The target was a nuclear transport factor 2 family protein from a Gemmatimonadaceae bacterium: MTTQTKEQELIETEQAFWDAMKSKDGNAAQELTDDGSIIVGAQGVSAIDRKSMARMTAEGKWELKEFSFNEKTRQVRFLTDDIAIVAYSVNERIVVEGKELQFDAHDSSVWIRRDGEWRCALHTESPAGDPFGRDKAPKK

The starting design was a 90-residue minibinder: NEEDEPLSPEEQAELISLAADAVAIDRDEMEETAEEFFEEHDVSEENRERYRELIRVISGGPSPWRMVNLVLGFASKGTLNFVRALVRAR

The two are predicted to dock like this:
């Protein structure tokens, strides 16, 4: 498998998770999530299990209308054949309680391959902008 | 104040799991349960406002990544007990 083919597979895996959020596909989100996956943000750090990821994805009232990766920022790094990092800038348009919001963020994921399947073991998202307080939650 | 005590990592994971369960509960139903909980447990006015905001986070249903992070901003023994009550009333 070429380096380009492995990298493309990882990129498509990351996109599959965003597609699952956009389509509210809880089963897809569950299959892409390692149990005990770590979520990191301005308010703290926590683990989430696959069932909770599925429920939040499927039952969430937020709507992800569109997302766009900035391909020029994308970096993929394989630590082993089965452990990889994807990082990128993303613009997204969401609807929360009838209000449309658009913003930029910088995201990264750690993927681990288990039994031939990639699962996200960690995801970090930093809102773009001023680093001292830019991680405040969107108004709901 | 016992309501404001921080959570262990295990209790944080429980809170996140309960928040995920609560996502499916209708917002009006959560609000009714909350008012009963506030009276039953003599919840301070400051914490009543905080717990109502947590309902908005849960009922607003942000993406899973943002939901986890927003809920963590409310994490305490009080919020854990409160979300337990929301889920049990379902």
């Amino acid at each position: 498998m070429t380096t380009q083919t492995k990298e493309q597979e990882l990129i498509e895996t990351e996109q599959a998770f965003w597609d699952a959020m956009k389509s509210k596909d809880g089963n897809a989100a569950q299959e892409l999530t390692d149990d005990g996956s770590i979520i990191v943000g301005a308010q703290g750090v926590s683990a989430i299990d696959r069932k909770s990821m599925a429920r939040m994805t499927a039952e969430g009232k937020w709507e992800l209308k569109e997302f766009s990766f900035n391909e020029k920022t994308r970096q993929v790094r394989f630590l082993t054949d089965d452990i990889a990092i994807v990082a990128y800038s993303v613009n997204e348009r969401i609807v929360v309680e009838g209000k449309e919001l658009q913003f930029d963020a910088h995201d990264s994921s750690v993927w681990i391959r288990r039994d031939g399947e990639w699962r996200c073991a960690l995801h970090t998202e930093s809102p773009a902008g001023d680093p001292f307080g830019r991680d405040k939650a969107p108004k709901k | 104040n016992e309501e404001d005590e921080p959570l262990s990592p295990e209790e944080q994971a429980e809170l996140i799991s309960l928040a995920a369960d609560a996502v499916a509960i209708d917002r009006d139903e959560m609000e009714e349960t909350a008012e009963e909980f506030f009276e039953e447990h003599d919840v301070s006015e400051e914490n009543r406002e905080r717990y109502r905001e947590l309902i908005r986070v849960i009922s607003g249903g942000p993406s899973p990544w943002r939901m986890v992070n927003l809920v963590l901003g409310f994490a305490s023994k009080g919020t854990l007990n409160f979300v337990r009550a929301l889920v049990r009333a379902r």

The site spanned target strands and a turn from Ile39 to Ile48, a helix from Ser52 to Glu59, and the loop carrying Lys61 and Trp62. Binder helix 1 lay along Ile48 and that helix, while helix 4 reached toward Phe17, Trp18, Met21 and the strands carrying Glu92 and Glu125. All structures and binding effects here were computed, not measured. Each variant was compared with its parent, the best design up to that point.

A20K replaced a small helix 1 residue that sat against the target's Ser52 and Met56. The predicted interface was far less stable, and no reliable binding pose emerged. There was probably too little room for a long, charged side chain where alanine had needed to fit only a methyl group.

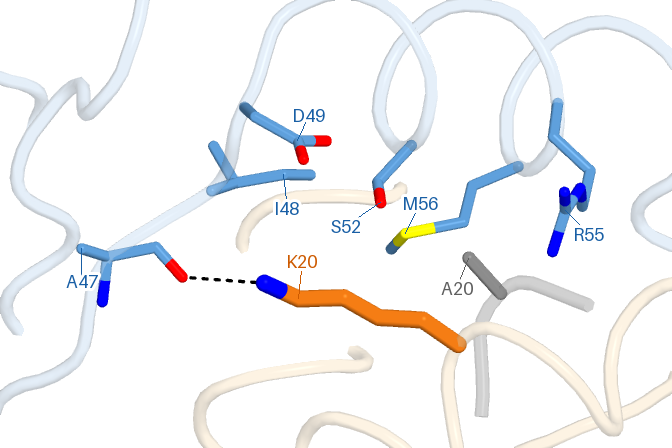
A20K near the target's Ser52, Arg55 and Met56, with the old side chain gray, the new one orange and target residues blue. These views use one predicted model apiece and draw its polar contacts as dashes; the description keeps to bonds found in a majority of the models.

I16L changed the helix 1 residue that rested on the target's Ile48. It seemed to diminish predicted affinity sharply, and this complex could not be modelled with confidence either. Leucine is the same size as isoleucine but branches farther from the backbone, so shape may have mattered more here than hydrophobicity alone.

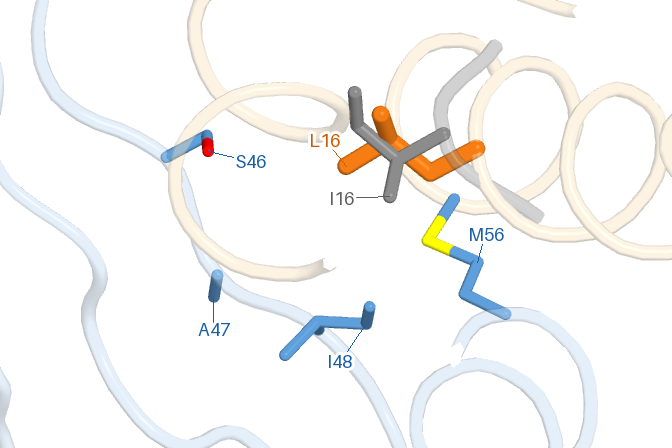
I16L beside the target's Ala47, Ile48 and Met56.

L70K put a charge on helix 4, where the leucine had made no consistent contact with the target. Introducing it raised the computed affinity, and the variant became the parent. The lysine had no lasting partner on the target either, so the contacts did not explain the gain.

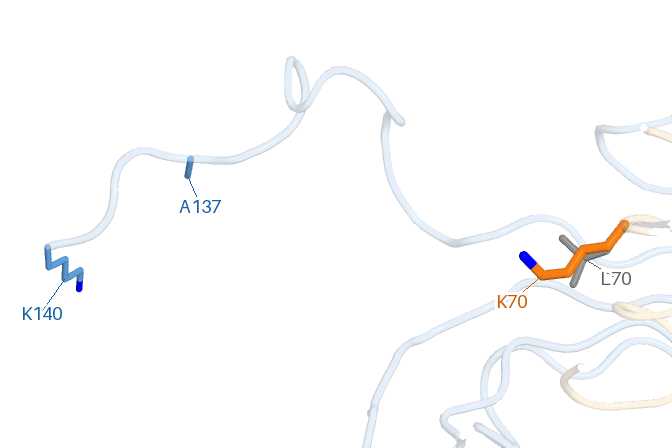
L70K with the target's Ala137 and Lys140.

I16T and D21T together altered the binder's packing on Ile48 and its salt bridge to Arg55, both in helix 1. The variant was expected to bind more weakly than the parent. Thr16 still touched Ile48 and hydrogen-bonded to Ser46, and Thr21 hydrogen-bonded to Arg55, but the binder's Gln12 lost its bond to the Val45 backbone. The new polar contacts may not have repaid the loss of nonpolar surface and charge pairing, though the edits could not be separated.

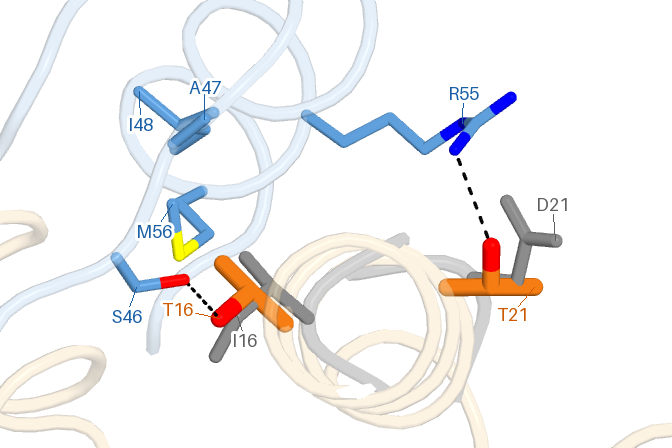
I16T and D21T with the target's Ser46, Ile48 and Arg55.

Q12E and A13K placed charges early in helix 1, where Gln12 had hydrogen-bonded to the target's Val45 backbone and Ala13 had grazed Ser46 and Ala47. The modelled interface was about as stable as before, so the parent stayed. Neither new residue held a contact, while the binder's Val23 gained packing on Arg55 and Met56, and its Ile25 a backbone hydrogen bond to Lys61. The Gln12 bond was apparently dispensable, or these gains offset it.

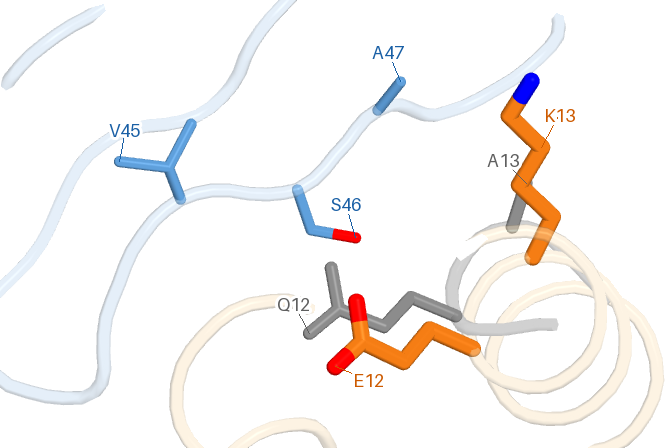
Q12E and A13K alongside the target's Val45, Ser46 and Ala47.

W65N removed the helix 4 tryptophan nestled among the target's Phe17, Trp18, Met21, Ile39 and His123. The edit reduced predicted affinity. Asn65 reached only Ile39, and the binder's Arg90 came near the like-charged Arg55. A small amide most likely left empty a largely hydrophobic pocket that the indole had filled.

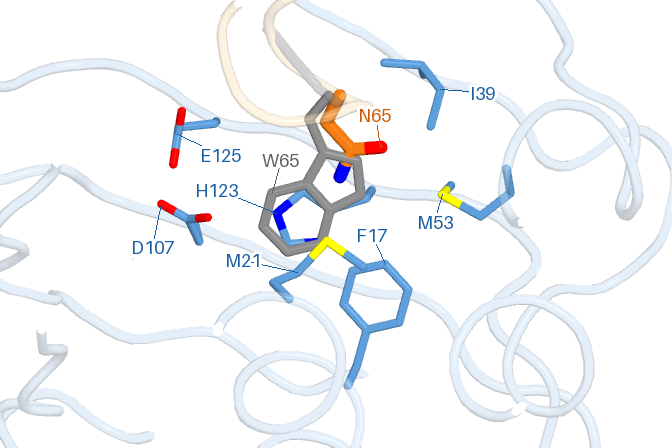
W65N among the target's Phe17, Met21, Ile39 and His123.

N69S shortened a helix 4 residue that lay against the target's Gly41 and Gln43 and hydrogen-bonded to the backbone of Ala42, Gln43 and Gly44. The binder kept roughly the same computed affinity, and the edit was not retained. Serine preserved the Gly41 contact and the backbone bonds to Ala42 and Gln43, and exchanged the Gly44 bond for another to Gln43. A hydroxyl could apparently do much of the amide's work at this turn.

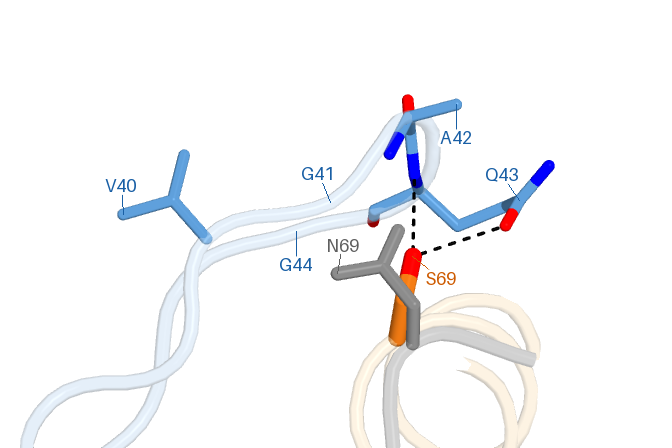
N69S at the target's turn from Val40 to Gly44.

Q12N and A13M revisited the glutamine bonded to the target's Val45 backbone and the alanine near Ser46 and Ala47. This variant was predicted to bind more strongly, and both edits were carried forward. Asn12 only brushed Val45 and Ser46, whereas Met13 stretched across Ala47, Ile48 and Asp49. The added packing was a possible explanation, but neither edit was tested alone.

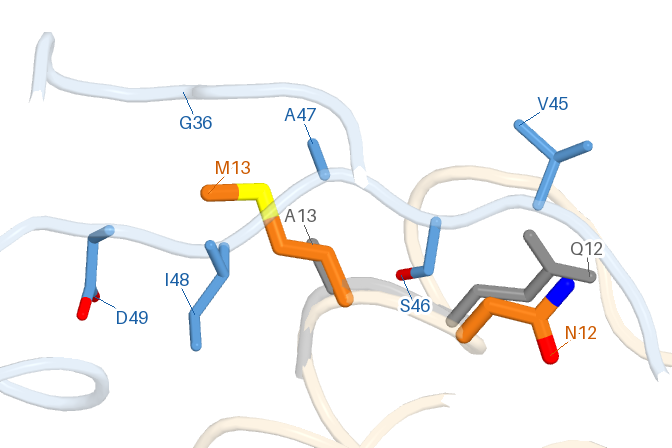
A13M and Q12N along the target's Val45 to Asp49.

R66M took the charge from a helix 4 arginine that formed salt bridges with the target's Glu92 and Glu125 and leaned on Phe103. The interface was predicted to be much less stable. Met66 merely skimmed Val96. The binder's Val23 also let go of Glu59 and Lys61, and its Val68 of Met56, although its Gly61 gained a backbone bond to the target's Trp62. Leaving the glutamates without a positive partner probably unsettled the wider interface.

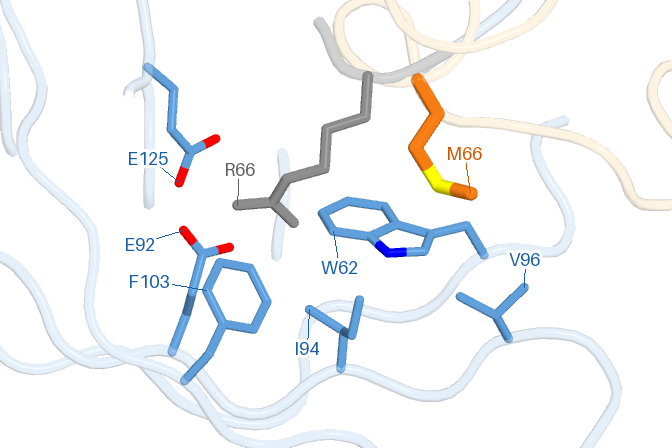
R66M with the target's Glu92, Val96, Phe103 and Glu125.

P62A changed the binder loop leading into helix 4, where proline had made only glancing contact with the target's Trp62, Ile94 and Val96. It enhanced the modelled affinity and passed into the parent. Ala62 made a backbone hydrogen bond to the target's Trp62, and the binder's Leu72 gained packing on Gln43, while its Pro64 left Trp62 and its Asn69 lost the Gly44 bond. Removing the proline ring frees a backbone NH and relaxes the chain, which may have let the loop settle better.

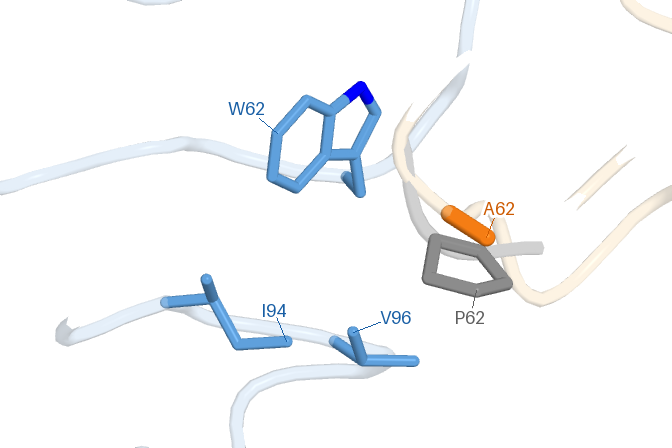
P62A next to the target's Trp62, Ile94 and Val96.

R66N and N69L replaced both the arginine paired with the target's Glu92 and Glu125 and the asparagine bonded to the Ala42 and Gln43 backbone. Introducing them lowered predicted affinity greatly. Asn66 scarcely reached Glu125, and Leu69 packed broadly from Ile39 to Ser46 without the hydrogen bonds. The binder's Pro64 and Val68 picked up contacts, but Ala62 lost its backbone bond and Leu72 slipped off Gln43 and Gly44. Given R66M, the missing charge could have sufficed, leaving leucine's own effect unknown.

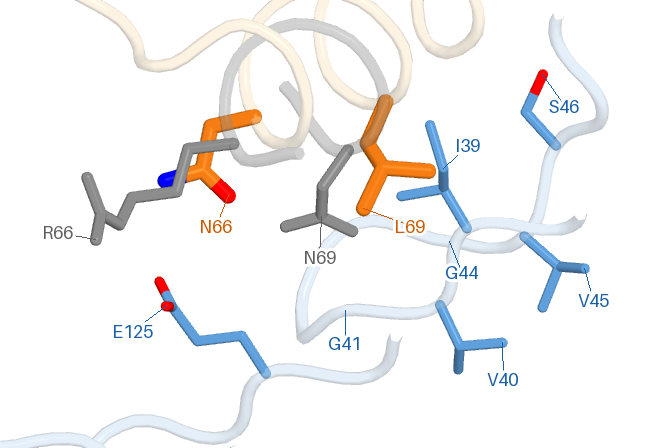
N69L and R66N with the target's Ile39 to Ser46 and Glu125.

D21Y substituted an aromatic ring for the helix 1 aspartate that paired with the target's Arg55. Expected binding was on par with the parent, which was kept. Tyr21 lay against Arg55, and the binder's Ser17 gained a hydrogen bond to Ser52. Aromatic rings often pack well on arginine, and these contacts may have compensated for the salt bridge.

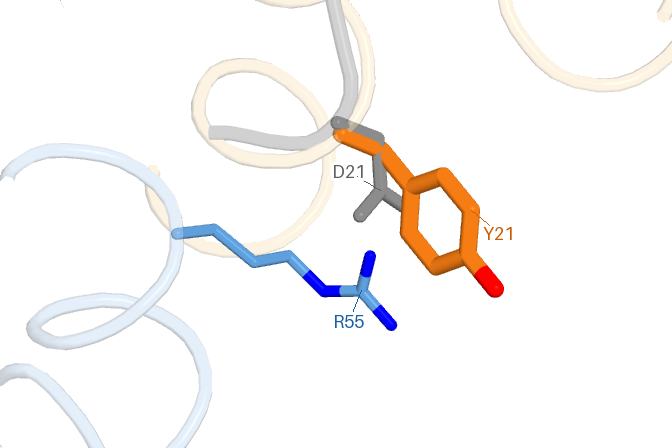
D21Y beside the target's Arg55.

G60S added a side chain at the end of binder helix 3, where glycine had been in faint contact with the target's Lys61, Val96 and Glu97. Predicted stability of the interface hardly changed, and the edit was set aside. Ser60 touched Glu97, a contact probably too small and peripheral to matter.

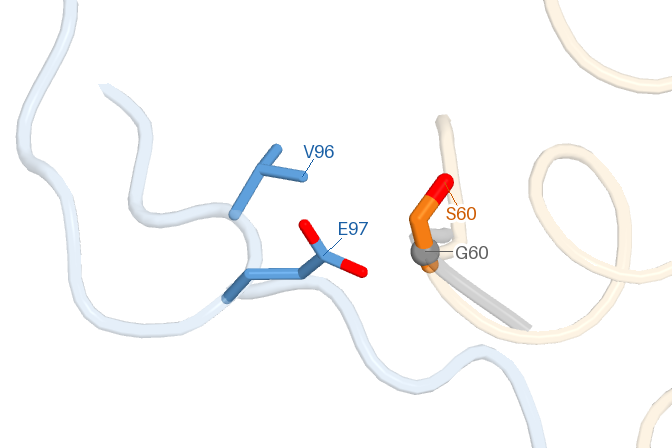
G60S near the target's Val96 and Glu97.

A62W and N69Q enlarged the binder's loop alanine, bonded through its backbone to the target's Trp62, and the asparagine at the Ala42 and Gln43 turn. The pair seemed to diminish computed affinity. The new tryptophan kept the backbone bond and packed on Val96, and Gln69 bonded to the backbone from Gly41 to Gly44, but the binder's Val68 lost Met56. Either larger residue might have nudged helix 4 out of place, despite the richer local contacts.

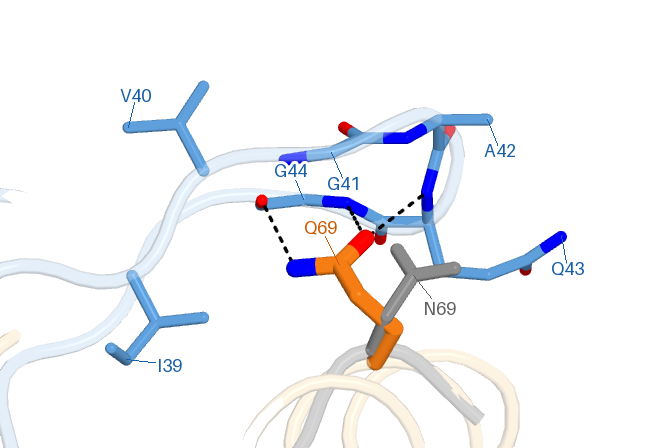
N69Q against the target's Ile39 to Gly44.

A20L and A62F added bulk at the alanine facing the target's Ser52 and Met56 and at the alanine bonded to its Trp62. Introducing them cut predicted affinity severely, leaving no trustworthy pose. Together with A20K, this suggested that position 20 lacked room for a large side chain, charged or not, although Phe62 may have contributed.

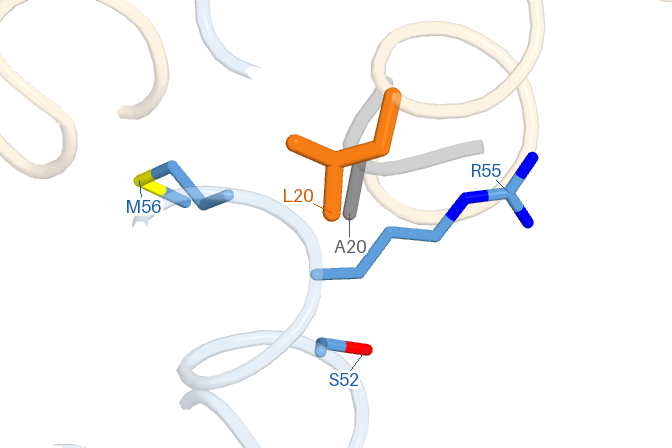
A20L facing the target's Ser52, Arg55 and Met56.

A62F was next combined with N69D, changing the binder residues bonded to the target's Trp62 and to its Ala42 and Gln43. The variant was expected to bind less tightly than the parent. Phe62 lost the backbone bond and hardly met the target's Trp62, while the binder's Pro64 gained contact with that tryptophan and lost Met21. Asp69 kept the asparagine's contacts, making the loop the likelier source of the loss.

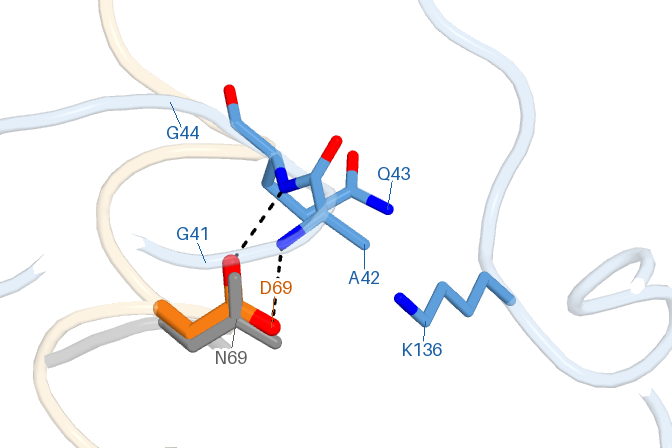
N69D with the target's Gly41 to Gly44 and Lys136.

M13A with N69D trimmed the methionine lying across the target's Ala47, Ile48 and Asp49 and again charged the residue at the turn. The modelled interface was about as stable as before, and the parent stood. Ala13 only grazed Ser46 and Ala47, and Asp69 again preserved the backbone bonds. Unless the edits cancelled out, aspartate was tolerated, which pointed further to Phe62 in the previous variant. It also cast doubt on Met13 packing as the reason for the earlier gain.

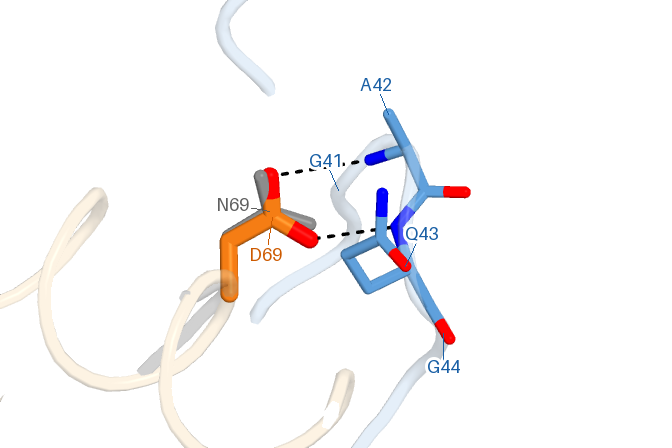
N69D at the target's Gly41, Ala42, Gln43 and Gly44.

The best design overall carried Q12N, A13M, P62A and L70K. It had a confidently modelled interface and was predicted to bind far better than the start: NEEDEPLSPEENMELISLAADAVAIDRDEMEETAEEFFEEHDVSEENRERYRELIRVISGGASPWRMVNKVLGFASKGTLNFVRALVRAR

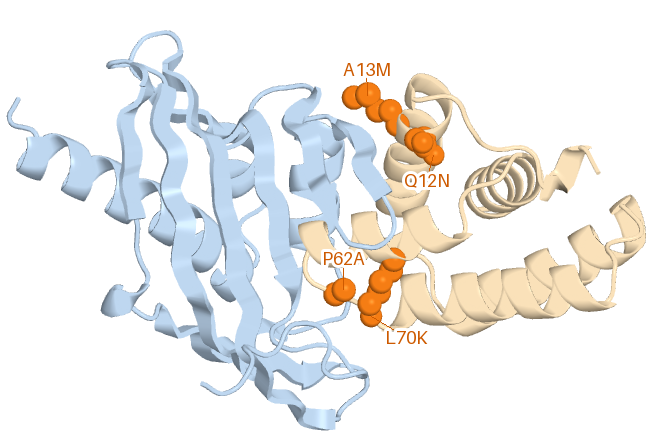
The final complex, with the target pale blue, the binder pale orange and side chains that differ from the start as orange spheres.

For this target, the predictions favored a helix 4 anchored by a large aromatic residue, Trp65, in the pocket around the target's Phe17, Trp18 and Met21, and by a positive one, Arg66, against Glu92 and Glu125. The binder's Pro64, Met67, Val68 and Leu72 supplied surrounding nonpolar packing but were never varied. Position 69 suited a compact polar residue able to bond to the Ala42 and Gln43 backbone: asparagine, serine or probably aspartate. On helix 1, the predictions favored tiny Ala20 against Ser52 and Met56, and the particular shape of Ile16 against Ile48. Position 21 could meet Arg55 with either aspartate or tyrosine. Alanine at 62, lysine at 70 and the Asn12 and Met13 pair were also favored, the last two changes for uncertain reasons.

The predictions argued against bulk at position 20, even a conservative swap at 16, a small polar residue at 65, a neutral one at 66 and, more tentatively, aromatic rings at 62. Extra contacts at the rim were a poor guide to predicted binding, and preserving the anchors and close fits mattered more.